Mutating a helical minibinder against a Yersiniaceae carrier domain-containing protein

The starting design was a 94-residue minibinder that laid its second helix across a largely helical face of the target, a carrier domain-containing protein from Yersiniaceae. All structures and binding outcomes here were computed from modeled complexes, not measured.

Target sequence: MALLSLDALTEIIRHYFISSDKSLPEAFNVDTDLFSSGLLDSLNTVEFVIYLEETLNKEIHIGDFSISAIKNINSVYDSYILEQAEG

Starting design: SNIYANMTTEELREAMQKAVREGVAALAQVVKEAKEKKIPPDVLFLKEILVIWSYFHQVQRIGREGGNRALYEEIREEMKRKFRAVEDEAAANN

In silico complex, binder last:
């Protein structure tokens, strides 16, 4: 089973924020904190999670959701790409 | 069973708009209670996410089960604007 690469995930998420009319921080990378950078607030976090579910073809249960799982792109990768490979 | 499968577009819209109204009221209540009870900002942030998420999922489900993705997308934008208004009003009153 082929895994989505970290580089591919990064481009998917970069494109998502650009398409949402967000200005990316100058040094936007896999460690950029999506909350403290101002990219995510309470409302658009929900939109982002729904986008991730659709894009990754993965169900994220509201009872299992953790803000730390989407703190940055590395966390998204670890939580929703690598976790799938371990199943 | 899928109660939305036989609904007209007008019936689906009313079902979705009811969920929007309920979600707006729920979010406004969360914000009001947080101010009154001095709920910590990180706890409030999570509570807001959970309310917003549950109502987005409800509207999304109605659109999926009713077979009307275009209506879901229209109502989702309406719901986004209304939730944003609740958040903006709360910030202005602090």
């Amino acid at each position: 089973m082929a895994l989505l690469s970290l580089d591919a995930l990064t481009e998917i998420i970069r494109h998502y924020f650009i398409s949402s009319d967000k200005s990316l921080p100058e040094a936007f990378n896999v460690d950029t904190d999506l909350f403290s950078s101002g990219l995510l607030d309470s409302l658009n976090t929900v939109e982002f999670v729904i986008y991730l579910e659709e894009t990754l073809n993965k169900e994220i249960h509201i009872g299992d959701f953790s803000i730390s799982a989407i703190k940055n792109i590395n966390s998204v990768y670890d939580s929703y790409i690598l976790e799938q490979a371990e199943g | 069973s899928n109660i939305y499968a036989n609904m007209t577009t007008e019936e689906l819209r009313e079902a979705m708009q009811k969920a929007v109204r309920e979600g707006v009221a729920a979010l406004a209540q969360v914000v009001k209670e947080a101010k009154e009870k001095k709920i910590p900002p990180d706890v409030l942030f999570l509570k807001e996410i959970l309310v917003i998420w549950s109502y987005f999922h409800q509207v999304q489900r109605i659109g999926r089960e009713g077979g009307n993705r275009a209506l879901y997308e229209e109502i989702r934008e309406e719901m986004k604007r209304k939730f944003r208004a609740v958040e903006d009003e709360a910030a202005a009153n602090n």

On the binder's second helix, Phe45, Ile49, Leu50, Ile52, Trp53 and Phe56 covered a hydrophobic target patch that included Phe35, Leu43, Val46, Val49, Ile50, Ile62, Phe65 and Ile67. Binder Glu48 and Gln60 hydrogen-bonded to target Ser42 and Glu54, respectively. From the third helix, Lys80 and Arg84 formed salt bridges with target Glu47 and Asp41.

The first candidate was L50F, at a second-helix leucine that touched target Ile62. The variant was predicted to bind about as well as the start, which remained the running best. Phe50 kept that contact, while binder Ile49 lost target Ile67. The larger ring apparently found no extra surface to cover.

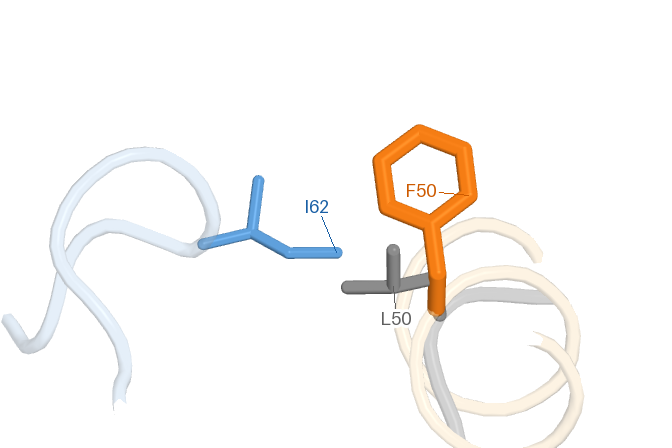
L50F beside target Ile62, with the old side chain in gray, the new one in orange and target residues in blue. These views use one predicted model apiece and draw its polar contacts as dashes; the text follows the consensus of the predictions, so the two can differ.

Next came F45Y+W53F. Phe45 had touched target Phe35, Asp41, Ser42 and Ile67, while Trp53 spanned Val46, Val49, Ile60, His61, Ile62 and Phe65. Introduced together, the mutations were a predicted setback and were dropped. Tyr45 only grazed Asp41 and Ser42, and Phe53 retained just Val46, Val49 and Ile62. Both covered less of the target, but neither could be blamed individually.

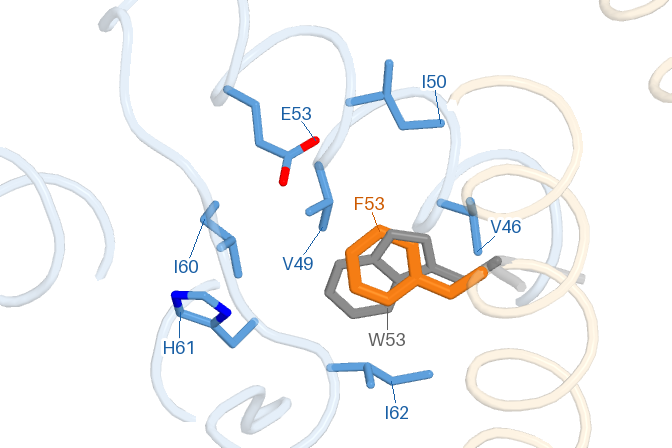
W53F among target Val46, Val49, Ile60, His61 and Ile62.

E48A replaced the glutamate that rested against target Ser42 and hydrogen-bonded to it. What followed was a predicted impairment, and Glu48 stayed. Alanine hardly reached the serine and had no side-chain acceptor for its hydroxyl, which probably explained the cost.

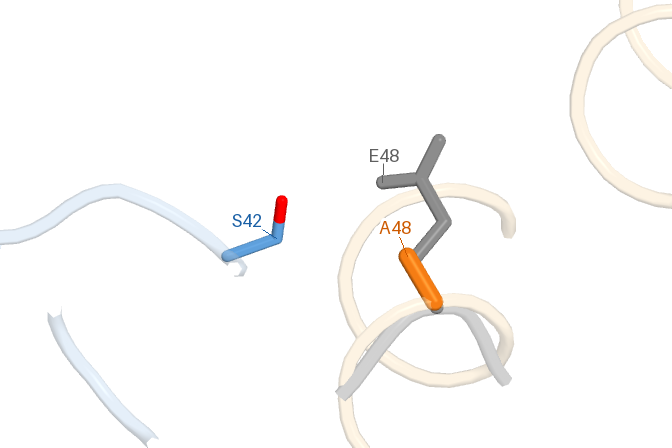
E48A next to target Ser42.

I52V shortened a side chain lying against target Leu43 and Val46. Owing to this mutation, the complex was predicted to weaken, so Ile52 was retained. Valine reached the same residues, but binder Ile49 lost target Ile67. With one carbon fewer, valine may have filled the space less snugly.

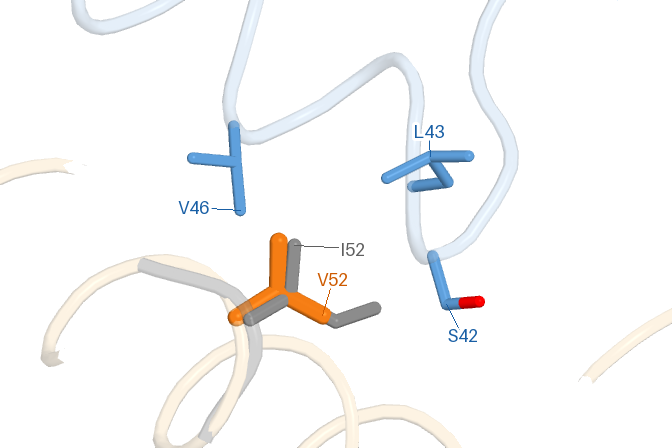
I52V with target Ser42, Leu43 and Val46.

E48D+R84A altered both the hydrogen-bond partner of target Ser42 and the arginine that paired with target Asp41 and leaned on Leu43. The predicted affinity came out far behind the running best, and the pair was discarded. No reliable binding arrangement emerged. Aspartate has a shorter reach and alanine cannot form a salt bridge, so neighboring polar anchors may have been lost together.

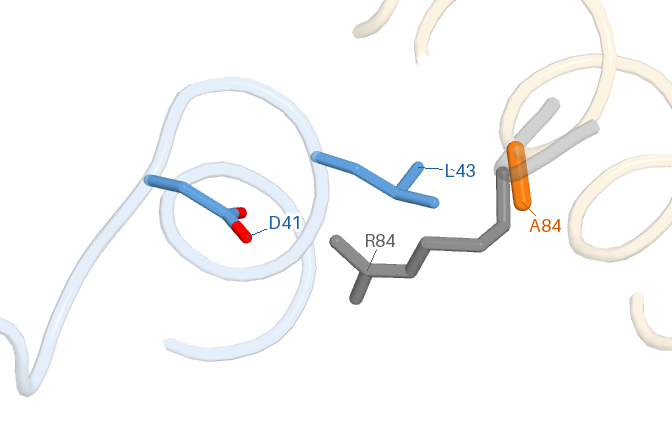
R84A with target Asp41 and Leu43.

F45M+Q60M changed opposite ends of the second helix's binding surface, where Phe45 met target Phe35, Asp41, Ser42 and Ile67, and Gln60 hydrogen-bonded to Glu54. This variant was predicted to bind better and became the running best. Met45 touched only Phe35, and Met60 had no consistent partner, so the contacts did not explain the gain. Flexible methionine might have let the helix settle more comfortably, but neither mutation was tested alone.

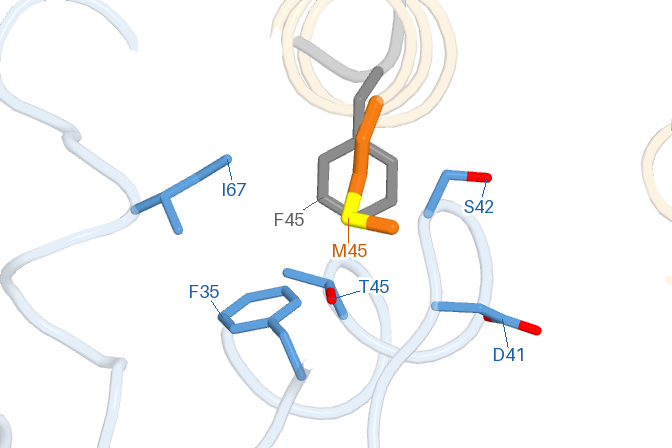
F45M with target Phe35, Asp41, Ser42, Thr45 and Ile67.

I49G+Y72E combined a mutation at Ile49, which sat against target Ser42, Thr45 and Ile67, with one at third-helix Tyr72, which had no persistent target contact. In this binder the pair was a large predicted setback and was not kept. The complex could not be modeled with confidence. Glycine removes a hydrophobic side chain and destabilizes helices, making it a plausible cause, although Glu72 could also have disturbed the binder's fold.

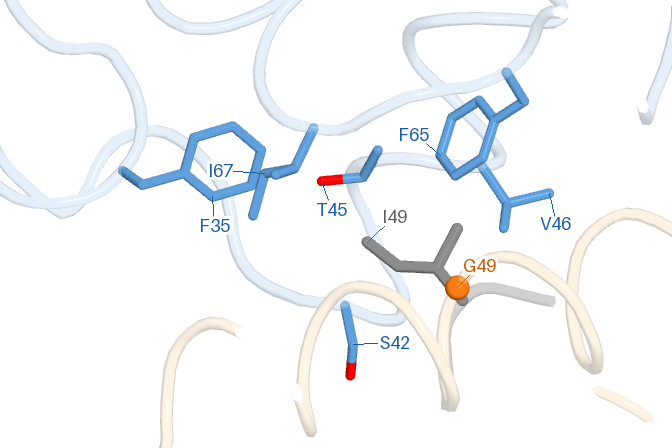
I49G with target Ser42, Thr45, Val46, Phe65 and Ile67.

The binder was next changed by I49M+I52T. Ile49 lay against target Ser42, Thr45 and Ile67, and Ile52 against Ser42, Leu43 and Val46. A large impairment was predicted, leaving the running best unchanged. Met49 kept its partners and added Phe65, but Thr52 held only Val46, and binder Glu48 no longer nestled against Ser42. A small, polar residue at 52 seemed the likelier problem, in line with the valine result, though it was not isolated.

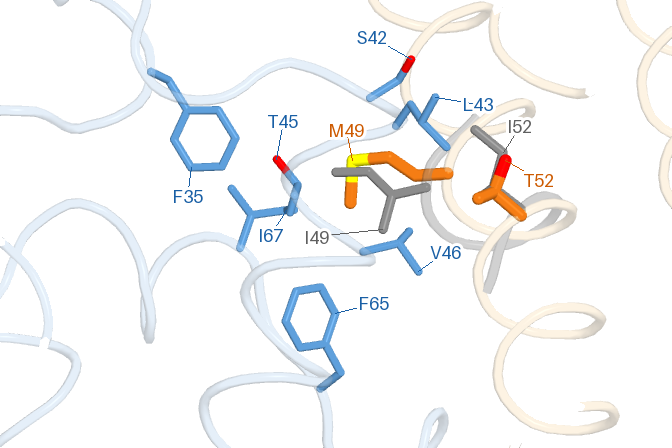
I49M+I52T with target Ser42, Leu43, Thr45, Val46, Phe65 and Ile67.

L46M replaced a second-helix leucine that touched target Ile67. The modeled complex stayed about as strong as before, and Leu46 was retained. Methionine reached Phe65 as well as Ile67, suggesting that either hydrophobic side chain served at this spot.

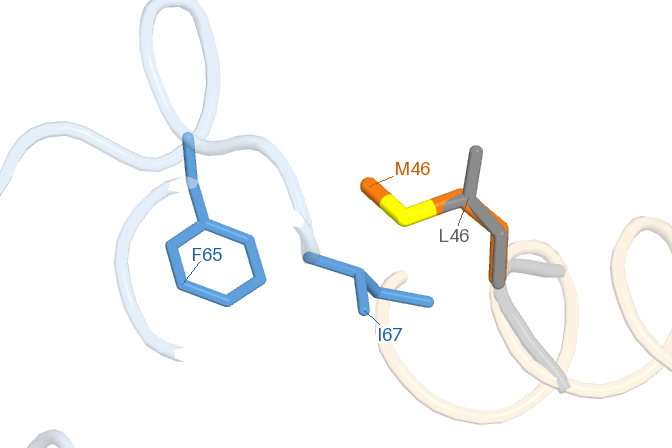
L46M beside target Phe65 and Ile67.

I49V+E87L trimmed the isoleucine facing target Ser42, Thr45 and Ile67 and removed a third-helix glutamate that hydrogen-bonded to Ser42. Set against the running best, the predicted affinity came out even, and neither was adopted. Val49 traded Ile67 for Phe65, while Leu87 only brushed Ser42 and Leu43. Binder Met45 gained target Asp41, and Leu46 lost Ile67. Unless the effects canceled, a smaller hydrophobic residue sufficed at 49 and the Glu87 hydrogen bond was dispensable.

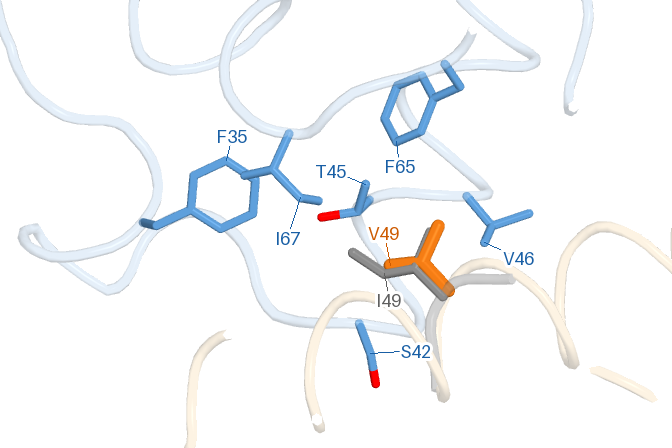
I49V with target Ser42, Thr45, Phe65 and Ile67.

W53L put leucine in place of the tryptophan spread over target Val46, Val49, Ile60, Ile62 and Phe65. The variant was predicted to bind better and became the running best, carrying F45M+Q60M with it. Leu53 touched only Val46, Val49 and Ile62, but its neighbors gained. Binder Ser54 now met target Ile62, and binder His57 rested against target Glu53 and hydrogen-bonded to it. Removing the bulky ring probably let this stretch of helix sit closer.

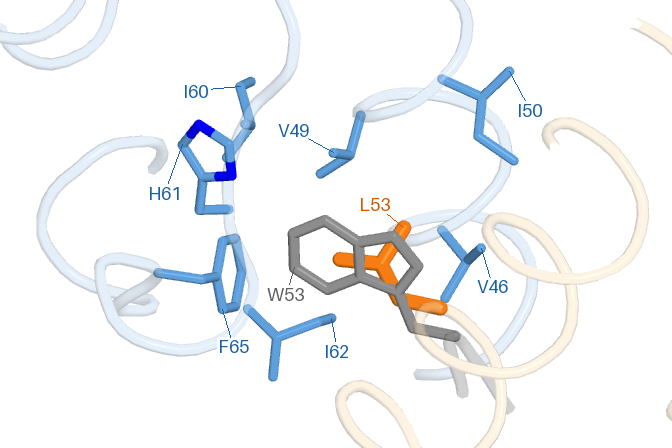
W53L among target Val46, Val49, Ile60, Ile62 and Phe65.

I52M changed the isoleucine against target Leu43 and Val46. It was a neutral change for predicted binding and was not carried forward. Met52 kept both partners and added Ser42, while binder Met45 gained target Asp41 and Ile49 gained Val46. The position appeared to need enough hydrophobic bulk, with little reward for extra length.

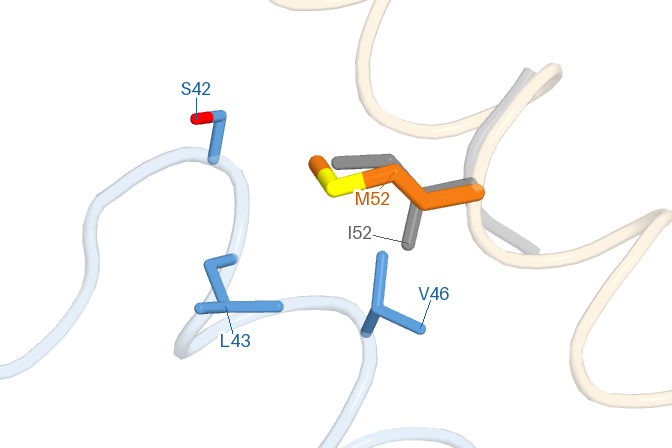
I52M with target Ser42, Leu43 and Val46.

G67D altered a binder loop glycine with no lasting target contact. No net effect on binding was predicted, and glycine stayed. The aspartate found no partner either, presumably because the loop lay too far from the target.

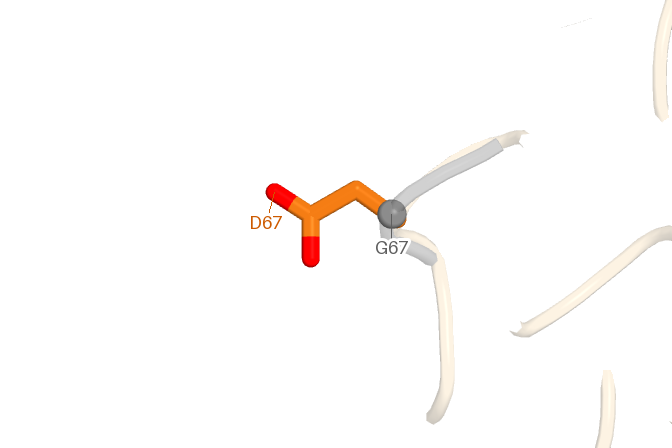
G67D, with no target residue close enough to be drawn.

L53Y+F56H changed Leu53, which touched target Val46, Val49 and Ile62, and Phe56, which covered Val46 and Ile50. Owing to the pair, the complex was predicted to weaken greatly, and it was rejected. Tyr53 added contact with Ile50 and hydrogen bonds to target Glu53 and the Ile60 backbone, and binder Arg76 paired with target Glu47. However, His56 lost Val46, binder Ser54 lost Ile62, and His57 no longer lay against Glu53. Renewed bulk at 53 and greater polarity at 56 could each have outweighed the new bonds.

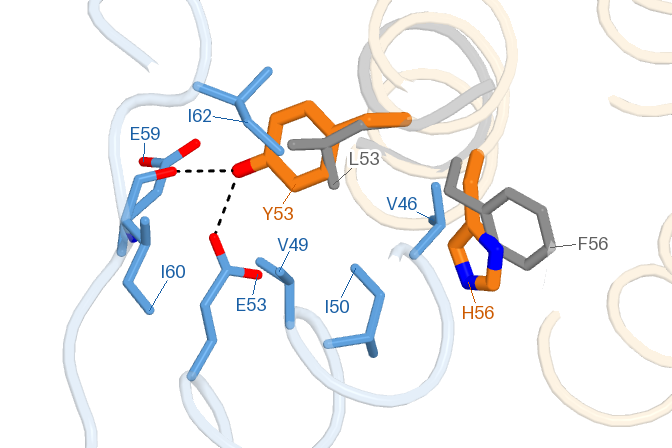
L53Y+F56H with target Val46, Val49, Ile50, Glu53, Ile60 and Ile62.

L53F+E87N replaced the leucine against target Val46, Val49 and Ile62, along with a glutamate that by now only skimmed Ser42. The predicted affinity came out behind the running best, so both were dropped. Phe53 added Ile60, but binder Ser54 lost target Ile62. Asn87 remained marginal, which pointed, without proof, to the ring holding the helix away.

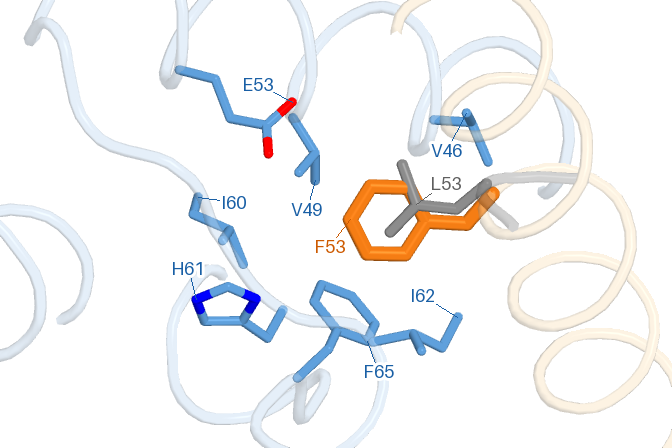
L53F with target Val46, Val49, Ile60 and Ile62.

L53F+R84I combined the same leucine replacement with removal of the arginine that met target Asp41 and Leu43. This variant was predicted to bind far worse and was set aside. Phe53 added Ile60 and Phe65, but binder Leu46, Ser54 and His57 lost close contact with target Phe65, Ile62 and Glu53, respectively. Ile84 kept Leu43 without the salt bridge. The steeper drop than with L53F+E87N suggested that the charge pair mattered.

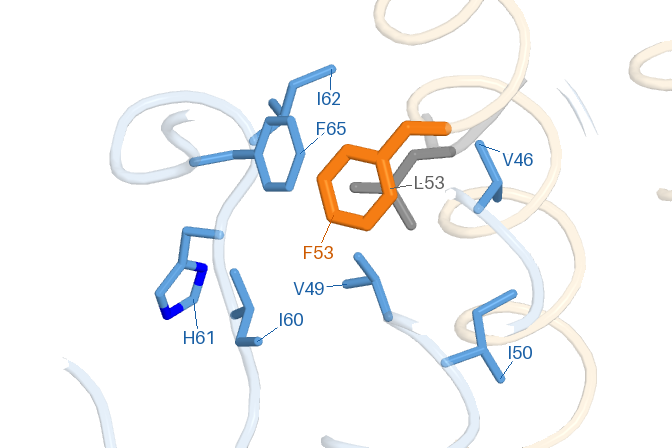
L53F with target Val46, Val49, Ile60, Ile62 and Phe65.

L50P replaced a mid-helix leucine that now rested on target Phe65. It was a large setback for predicted binding, and Leu50 stayed. Proline scarcely touched Ile62, and binder Leu46 and Ile49 lost target Phe65 and Ile67, although Met45 gained Asp41 and Ile52 gained Ser42. Since phenylalanine had been tolerated here, the likely cause was helix distortion by proline, which lacks a backbone amide hydrogen.

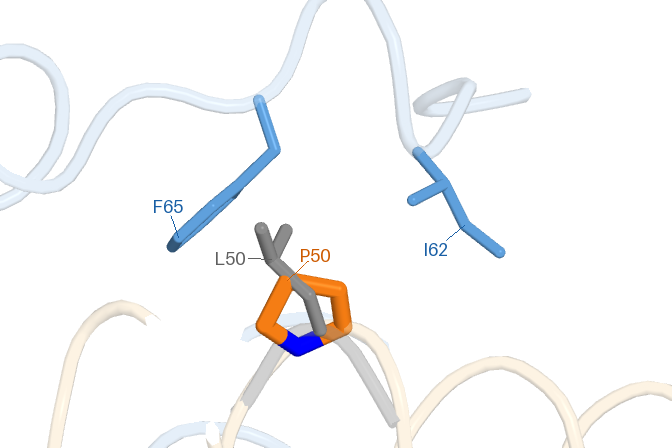
L50P beside target Ile62 and Phe65.

The binder was then changed by L53P+H57K, at the leucine facing target Val46, Val49 and Ile62 and the histidine hydrogen-bonded to target Glu53. What followed was a severe predicted impairment, and the pair was discarded. No trustworthy bound structure was obtained. Lysine could in principle pair with glutamate, so proline in the binding helix was the stronger suspect.

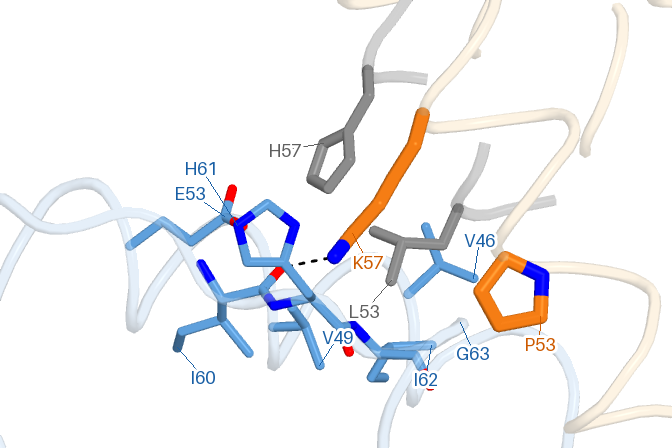
L53P+H57K with target Val46, Val49, Glu53, Ile60 and Ile62.

I52M+M60Q replaced Ile52, against target Leu43 and Val46, and restored glutamine at Met60, which now touched target Ile50. The modeled complex stayed about as strong, and the running best stood. Met52 again added Ser42, while Gln60 made only glancing contact with Ile50, Glu53 and Glu54. Because I52M alone had been neutral, position 60 seemed to matter little, hinting that F45M had supplied the earlier gain.

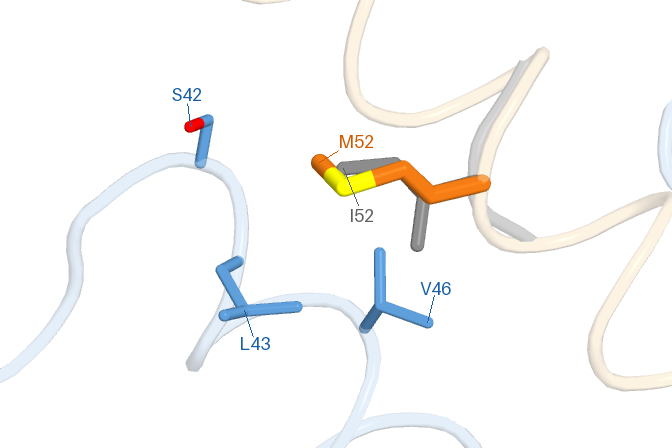
I52M shown with target Ser42, Leu43 and Val46.

The best design overall carried F45M+W53L+Q60M. It was predicted to bind far better than the start, with a confidently modeled interface.

Final design: SNIYANMTTEELREAMQKAVREGVAALAQVVKEAKEKKIPPDVLMLKEILVILSYFHQVMRIGREGGNRALYEEIREEMKRKFRAVEDEAAANN

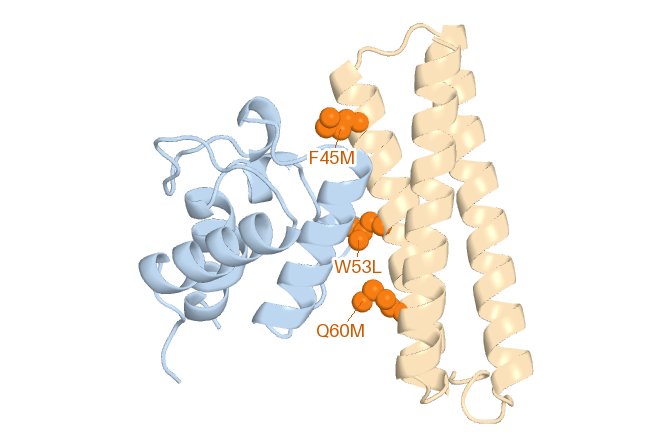
The whole final complex, with the target in pale blue, the binder in pale orange and the side chains that differ from the start as orange spheres.

For this target, the predictions favored an unbroken helix presenting mostly medium-sized hydrophobic side chains. At binder position 53, leucine against target Val46, Val49 and Ile62 did best, apparently by letting Ser54 and His57 engage. Position 52 needed isoleucine or methionine over target Leu43 and Val46. The best design also placed Met45 against target Phe35 and Phe56 over Val46 and Ile50, though neither was varied alone. Positions 46, 49 and 50, near target Phe65 and Ile67, accepted some hydrophobic substitutions.

Around that patch, the predictions favored keeping binder Glu48 for target Ser42 and, less directly, Arg84 for Asp41. Binder Lys80 and Arg76 also paired with target Glu47 and Glu54 in the final model, but were never mutated. Positions 60, 67 and 87 seemed to matter little. The changes to avoid were proline in the binding helix, alanine at 48, valine at 52 and, on evidence partly from paired mutations, glycine at 49, threonine at 52 and aromatic rings at 53, even when those rings touched more of the target.